Engineer: What surface of the target does this nanobody cover?

Analyst: Several helical stretches and an aspartate-rich loop of a bacterial TraR/DksA C4-type zinc finger protein. Nothing here comes from an assay: a model predicts every structure and every effect on binding.

Engineer: We number sequentially along each chain, without an antibody scheme.

The target is: MPLKKKDLKRFRDLLEEKKAALLQNAQRTLHEDMALDSADLPDEMDLASSEYLQSFTFRLRGREKTFLKKIDHALAKLDGGSFGVCEECSEEISLKRLDARPETALCIRCKEDQEKVEKAYG

The starting nanobody is: QVQLQESGGGLVQAGGSLRLSCAASGSSIRTNFMGWYRQAPGKQRELVAVILIGRTKYADSVKGRFTISRDNAKNTVYLQMDSLRPEDTAVYYCNAIKVILGFTQYWGQGTQVTVSS

Predicted starting complex, target first:
Amino acid sequence: MPLKKKDLKRFRDLLEEKKAALLQNAQRTLHEDMALDSADLPDEMDLASSEYLQSFTFRLRGREKTFLKKIDHALAKLDGGSFGVCEECSEEISLKRLDARPETALCIRCKEDQEKVEKAYG
Amino acid sequence: QVQLQESGGGLVQAGGSLRLSCAASGSSIRTNFMGWYRQAPGKQRELVAVILIGRTKYADSVKGRFTISRDNAKNTVYLQMDSLRPEDTAVYYCNAIKVILGFTQYWGQGTQVTVSS
């Protein structure tokens, strides 16, 4: 059940695609709110400017921030060699689950157990 | 950690062209904001061009002459510089902003571009 190099590359591509889509949506919303055209930015809006980066961060919603954190965590696990291992039970996460949710840190069983505990207590 | 290495600088006559390359290693630049900056002697570093996710911006002084592009497969960003002028003489720096919560910036060591009359 260990992931092969081809699987790791596939999942990295999937995660980067999800991240790019999320960032592109946030970028579009920021530029629309600031009345920016798709081809140009106003001169006062510089890429390295902390004002642009802060505005970008402000436009990320809570769910988007959580999703971005999961994606970045999964990418870090790919770099460190621990991708595809459940963080609760240390068993391998199925390919089917990783294909659907490459950002997951838990196998389906541990995720279900977590949801049962959360629902019971609160 | 992203490491950036610029190349392609050199001496060129006015009206000529150069293509700068910025090769990244350590991680993918696909979801980074990438840019080129330049610094002439005695002047502050200034933005030349940036490439976001699907969008580009240029300094007014280089619009129509410079083109920034990205090749994600080669993990490399380019700056095509045409119709070069003596005032384009500077050290050119590649910049990457890794878009994570907290944003991390990386800089290359720079490549010299000298445009002679």
């Amino acid at each position: 059940m260990p992931l092969k190099k081809k699987d790791l590359k596939r999942f990295r591509d999937l995660l980067e695609e999800k991240k790019a889509a999320l960032l592109q949506n946030a970028q579009r919303t920021l530029h629309e709110d600031m009345a920016l055209d798709s081809a140009d930015l106003p001169d006062e809006m510089d890429l390295a400017s902390s004002e642009y980066l802060q505005s970008f961060t402000f436009r990320l919603r809570g769910r988007e921030k959580t999703f971005l954190k999961k994606i970045d965590h999964a990418l870090a696990k790919l770099d460190g060699g621990s991708f595809g291992v459940c963080e609760e039970c240390s068993e391998e996460i199925s390919l089917k689950r990783l294909d659907a949710r490459p950002e997951t840190a838990l196998c389906i069983r541990c995720k279900e157990d977590q949801e049962k505990v959360e629902k019971a207590y609160g | 950690q992203v490491q950036l290495q610029e190349s392609g600088g050199g001496l060129v006559q006015a009206g000529g062209s150069l293509r700068l390359s910025c090769a990244a290693s350590g991680s993918s630049i696909r979801t980074n904001f990438m840019g080129w900056y330049r610094q002439a002697p005695g002047k502050q570093r200034e933005l030349v061009a940036v490439i976001l996710i699907g969008r580009t911006k240029y300094a007014d002084s280089v619009k129509g002459r410079f083109t920034i592009s990205r090749d994600n497969a080669k993990n490399t960003v380019y700056l095509q510089m045409d119709s070069l002028r003596p005032e384009d003489t500077a050290v050119y720096y590649c910049n990457a902003i890794k878009v994570i919560l907290g944003f991390t910036q990386y800089w290359g060591q720079g490549t010299q571009v000298t445009v002679s009359s």

The first candidate changes V to I at position 99, in the binder's CDR3. Is it going to bind worse?

Analyst: No, about equally, by prediction. Neither version settles into a reliable pose, so there are no contacts to compare. The starting design remains the incumbent.

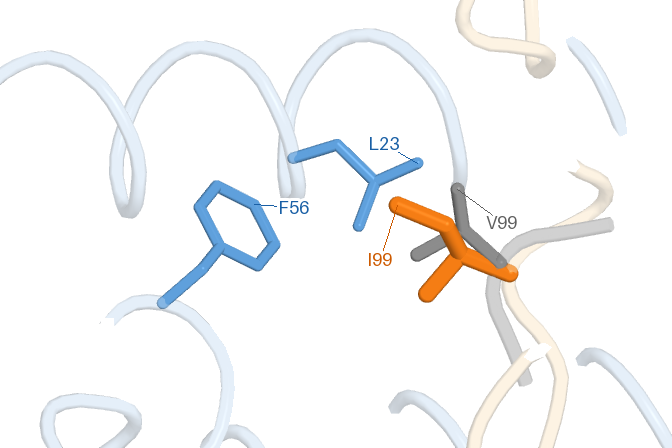
V to I at position 99 with target L23 and F56, showing the old side chain in gray, the new in orange and target residues in blue. These views use one predicted model apiece and draw its polar contacts as dashes; the discussion ignores those that don't recur across predictions.

Engineer: Does F to N at position 103, also in CDR3, improve affinity?

Analyst: No, predicted affinity is steady. This candidate does take a defined pose, with N103 resting against target L53 and hydrogen bonding to T57, but that brings no clear advantage and we keep F103.

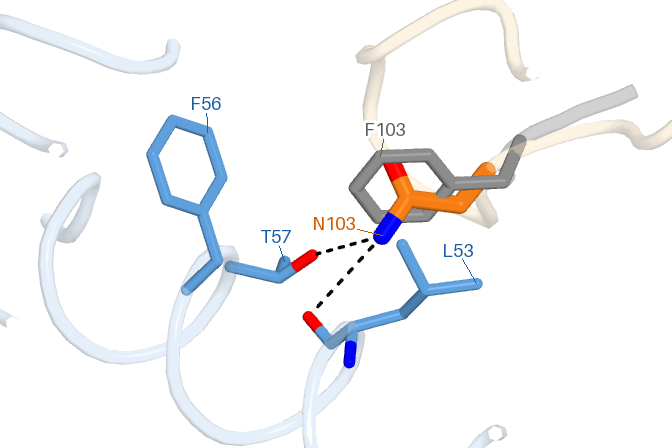
F to N at position 103, with target L53, F56 and T57.

Engineer: Does R to L at position 55, in CDR2, improve or worsen binding?

Analyst: It improves predicted binding. Where the incumbent has no dependable pose, L55 lies against target Q27 and H31. A compact, uncharged side chain may settle there more easily than a long, charged arginine. This becomes the incumbent.

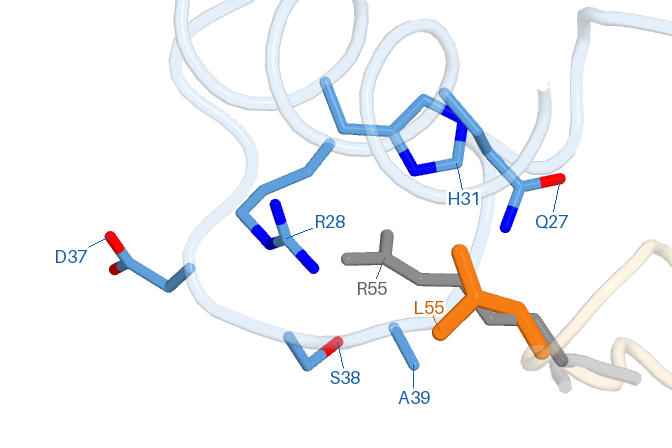
R to L at position 55, with target Q27, R28, H31 and D37 to A39.

Engineer: True or false: L to V at position 101, in CDR3, would favor binding.

Analyst: False; modelled binding is essentially unaffected. L101 packs against target K69, whereas the shorter valine only grazes K65. That packing appears to matter little here, and leucine stays.

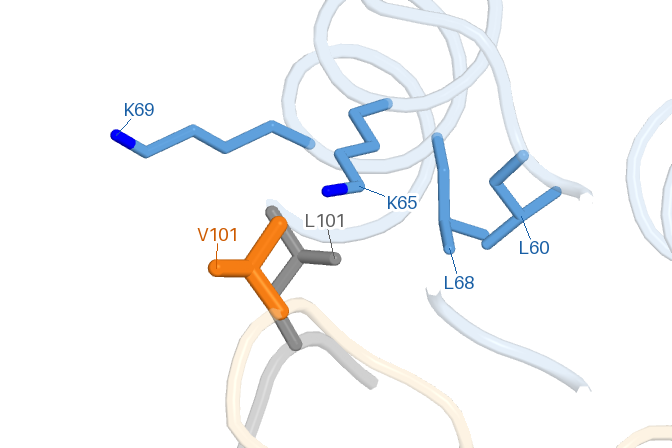
L to V at position 101, with target L60, K65, L68 and K69.

Engineer: With I to T next door at position 100, does the candidate bind more tightly than the incumbent?

Analyst: Yes, more tightly in the model, so it takes over. Both side chains sit against target D72, and a small polar threonine plausibly suits that carboxylate better than isoleucine. Binder L101 also gains contact with target K65, while binder I97 leaves target A48.

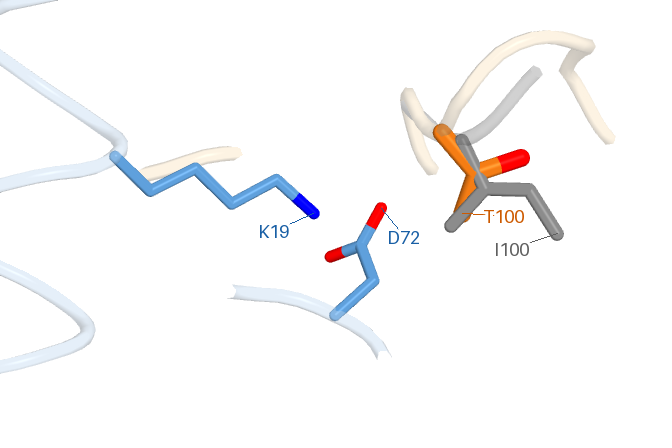
I to T at position 100, with target K19 and D72.

Engineer: Does I to S at position 29, in CDR1, reduce affinity?

Analyst: No, predicted affinity seems steady. I29 has no lasting contact, while serine hydrogen bonds to target E16. Binder Q105 gains a hydrogen bond to the backbone of target A48, but binder L55 loses target H31. These may cancel out, and the incumbent stands.

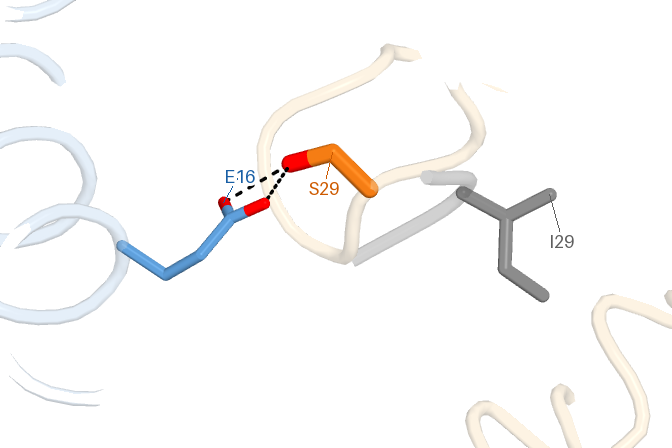
I to S at position 29, with target E16 and the old binder overlaid on the new pose.

Engineer: Is the candidate with T to W at position 100 going to bind worse?

Analyst: Yes, worse, the model says. Tryptophan keeps the contact with target D72, hydrogen bonds to it, and reaches K19, L23 and L68. Binder R30 gains a salt bridge to target E17, and binder T31 meets L23. However, binder V99 loses both its backbone hydrogen bond to K19 and its packing on L23, and binder L52 leaves target Q27. The large ring probably displaces more useful contacts than it supplies. T100 stays.

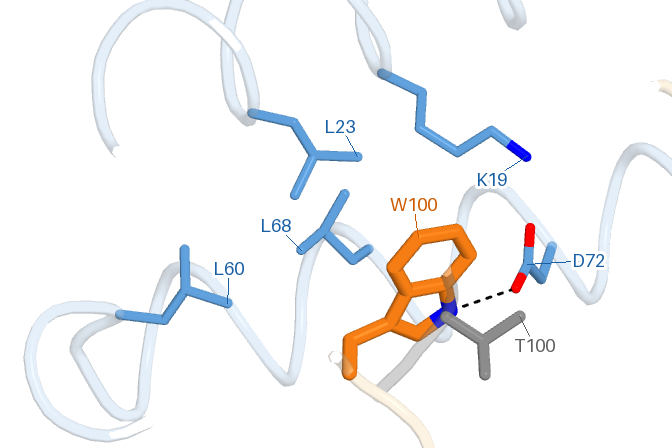
T to W at position 100, with target K19, L23, L60, L68 and D72.

Engineer: Next come T to I at position 31, N to D at 32, G to D at 54 and V to I at 99. Does affinity improve?

Analyst: No, predicted affinity drops sharply, and no credible pose remains. In the incumbent, T31 in CDR1 hydrogen bonds to target E16 and packs against K19 and A20, while V99 holds K19 and L23. Binder G54 skims target Q24 and Q27, and N32 has no stable partner. Isoleucine cannot make threonine's side-chain hydrogen bond, but no single change can be blamed. We keep none.

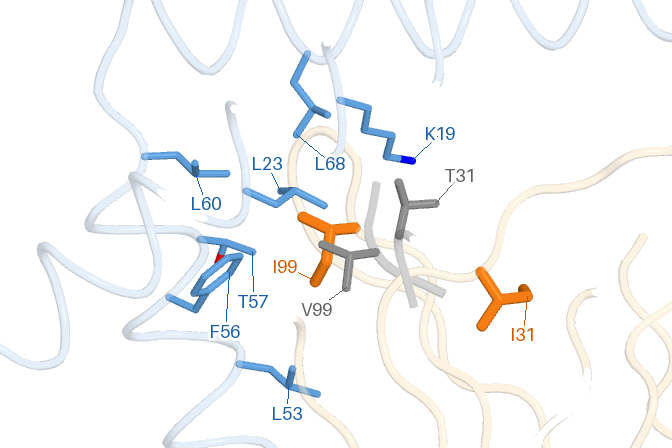
V to I at position 99 and T to I at 31, with target residues including K19, L23 and F56.

Engineer: Does T to H at position 31, on its own, improve or worsen binding?

Analyst: It worsens predicted binding, and the pose becomes uncertain. With these neighbors, histidine apparently cannot replace threonine's fit against target E16, K19 and A20. The incumbent is unchanged.

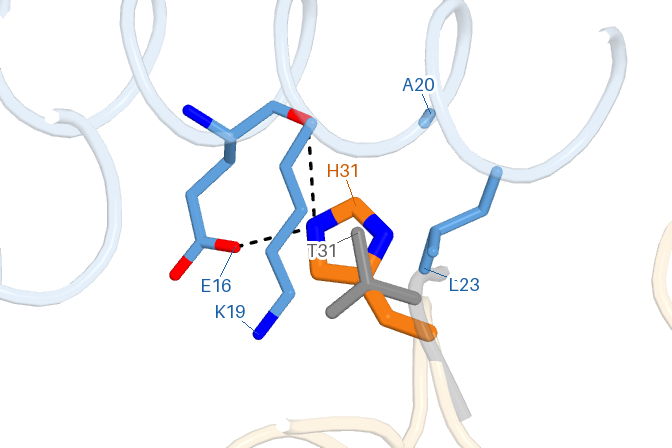
T to H at position 31, with target E16, K19, A20 and L23.

Engineer: True or false: R to P at position 30, L to R at 52, V to W at 99 and F to G at 103 would together favor binding.

Analyst: False; they are predicted to disfavor it strongly, leaving no trustworthy pose. Each replaced residue touches the target in the incumbent: R30 at E17, L52 at Q27 and Y52, V99 at K19 and L23, and F103 at L53. Adding charge or bulk at hydrophobic contacts, removing a ring or stiffening a loop could each hurt. The set is dropped.

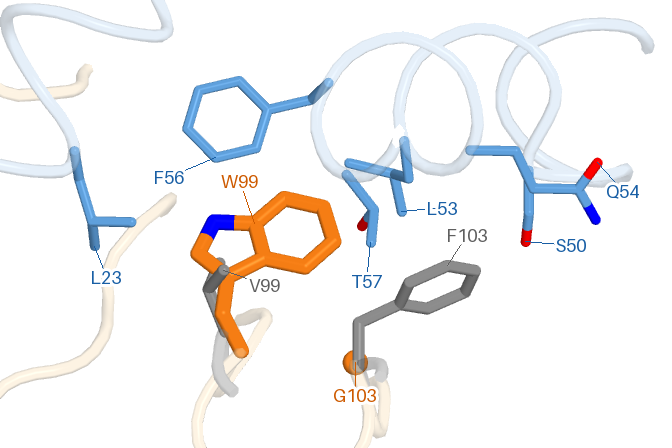
V to W at position 99 and F to G at 103, overlaid on the earlier pose, with target residues including L23, L53 and F56.

Engineer: Does L to I at position 101 give tighter binding than the incumbent's?

Analyst: No, it is computed to bind just as tightly. Both isomers lie against target K65, L68 and K69. As with valine, the exact aliphatic shape seems unimportant, so L101 remains.

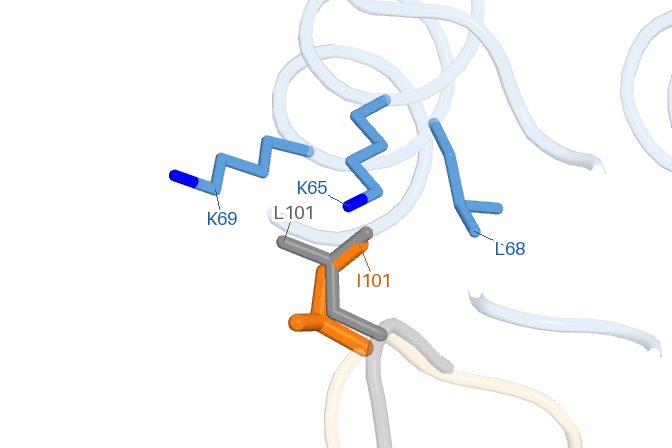
L to I at position 101, with target K65, L68 and K69.

Engineer: Do R to N at position 30, T to P at 31, I to W at 53 and Y to K at 58 reduce affinity?

Analyst: Yes, predicted affinity falls steeply, with no convincing pose. The incumbent's I53, in CDR2, nestles against target A20, L23 and Q24, and its backbone hydrogen bonds to Q27. Tryptophan may crowd that spot, though the changes at 30 and 31 also replace contact residues. Binder Y58 has no steady contact to lose. The causes cannot be separated, and the incumbent holds.

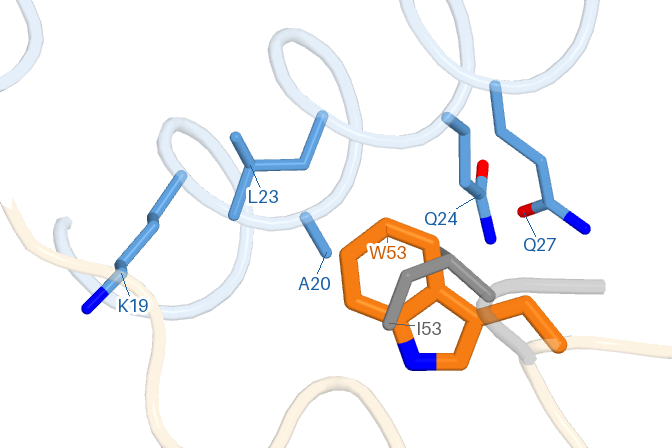
I to W at position 53, with target K19, A20, L23, Q24 and Q27.

Engineer: Now take T to F at position 31, N to D at 32, I to V at 97 and K to R at 98. Will this candidate bind worse?

Analyst: No, better, by prediction, and all four carry forward. F31 gives up threonine's contacts, but positions 32 and 98, previously without steady partners, now engage the target. Binder D32 forms a salt bridge with K19 and touches L23, while R98 forms one with E16 and packs along K19. Each also sits near a like charge, D32 by E16 and R98 by K19. In CDR3, V97 keeps isoleucine's contact with target L53 and adds L47.

Elsewhere, binder Y37, K57 and Q105 pick up target A48, M45 and L53 respectively, while L55 leaves Q27 and H31. The charge pairing may make up for losing threonine, but no change is tested separately.

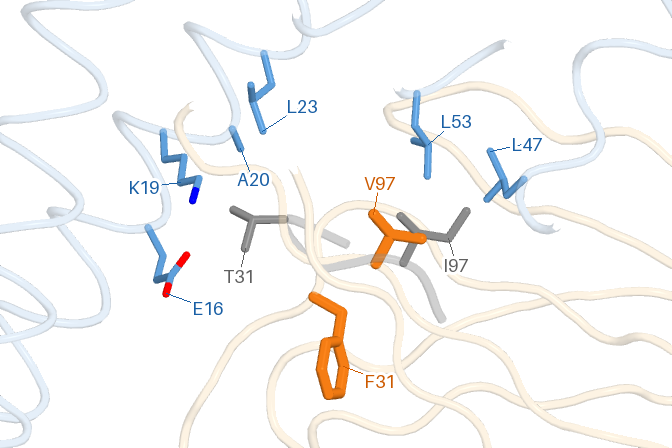
I to V at position 97 and T to F at 31, with target residues including E16, K19, L47 and L53.

Engineer: Does affinity improve with R to K at position 30, N to Y at 95, V to Y at 97 and F to M at 103?

Analyst: No, modelled affinity drops a long way and the pose is no longer reliable. In the incumbent, R30 rests on target E16, N95 just brushes L47, V97 fits against L47 and L53, and F103 covers S50, L53 and Q54. Two tyrosines might overfill the space near L47, though the other changes could contribute. None is kept.

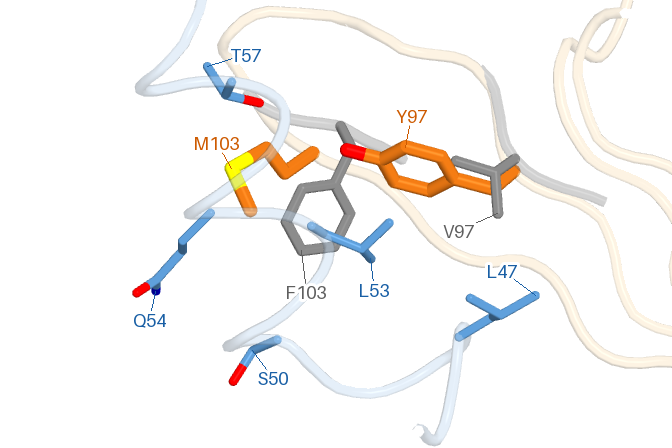
F to M at position 103 and V to Y at 97, with target L47, S50, L53, Q54 and T57.

Engineer: On this incumbent, does V to I at position 99 improve or worsen binding?

Analyst: It improves predicted binding and is adopted. Like valine, isoleucine bonds through its backbone to target K19 and packs against L23 and F56. Meanwhile, binder D32 loses its salt bridge to K19, and binder L52 loses contact with target L47, so the contacts do not explain the gain. The extra carbon may fill the hydrophobic patch better. Since the same change is neutral in the starting design, its value seems to depend on its surroundings.

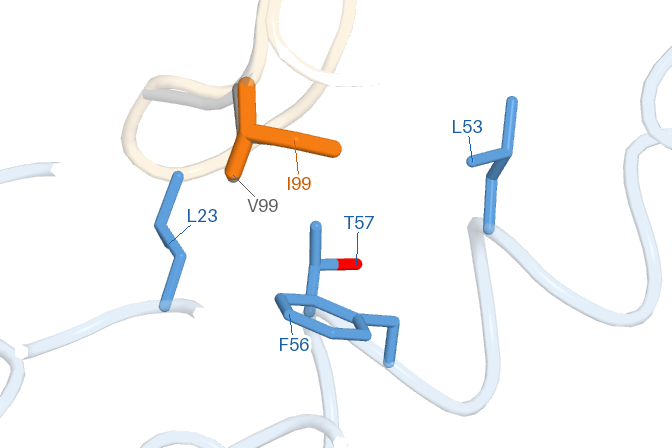
V to I at position 99, with target L23, L53, F56 and T57.

Engineer: True or false: S to Q at position 28, in CDR1, would favor binding.

Analyst: False; predicted binding is about the same. Serine has no persistent contact, and glutamine only just reaches target R12 and D79, suggesting a peripheral position. S28 stays.

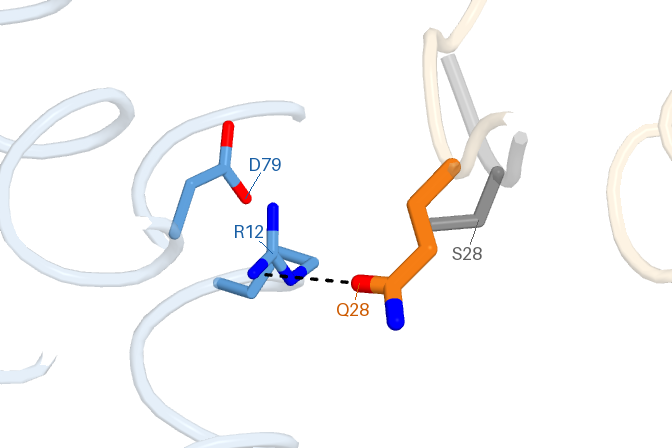
S to Q at position 28, with target R12 and D79.

Engineer: Which design comes out best overall?

Analyst: The incumbent, carrying F31, D32, L55, V97, R98, I99 and T100. It is predicted to bind far better than the start, with moderate confidence in its interface.

Its sequence is: QVQLQESGGGLVQAGGSLRLSCAASGSSIRFDFMGWYRQAPGKQRELVAVILIGLTKYADSVKGRFTISRDNAKNTVYLQMDSLRPEDTAVYYCNAVRITLGFTQYWGQGTQVTVSS

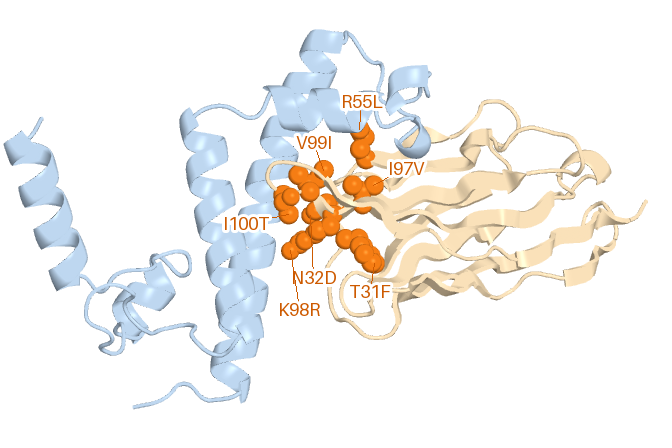
The whole final complex, with the target pale blue, the binder pale orange and side chains that differ from the start as orange spheres.

Engineer: What does this target want from a binder?

Analyst: The predictions favor hydrophobic cover for target L23, L47, L53 and F56, supplied by aliphatic I53, V97 and I99 and aromatic F33 and F103. The backbones of binder I53 and I99 also hydrogen bond to target Q27 and K19.

Polar contacts surround that core. Binder R98 pairs with target E16, and K57 bonds to the backbone of the acidic loop at D37, S38 and D40. Framework Y37 and CDR3 Q105 add hydrogen bonds around target D46 to S50. Of these, only position 98 is varied, and only within a group.

The models also favor small, polar threonine at binder position 100 and leucine over arginine at 55, although neither keeps a steady contact in the final pose. Positions 28, 29 and 101 tolerate the substitutions tried. The predictions argue against tryptophan at 100 and against histidine as a lone replacement for T31. More tentatively, since the evidence comes from combined changes, they discourage large aromatics at 53, 95, 97 and 99, and proline in CDR1.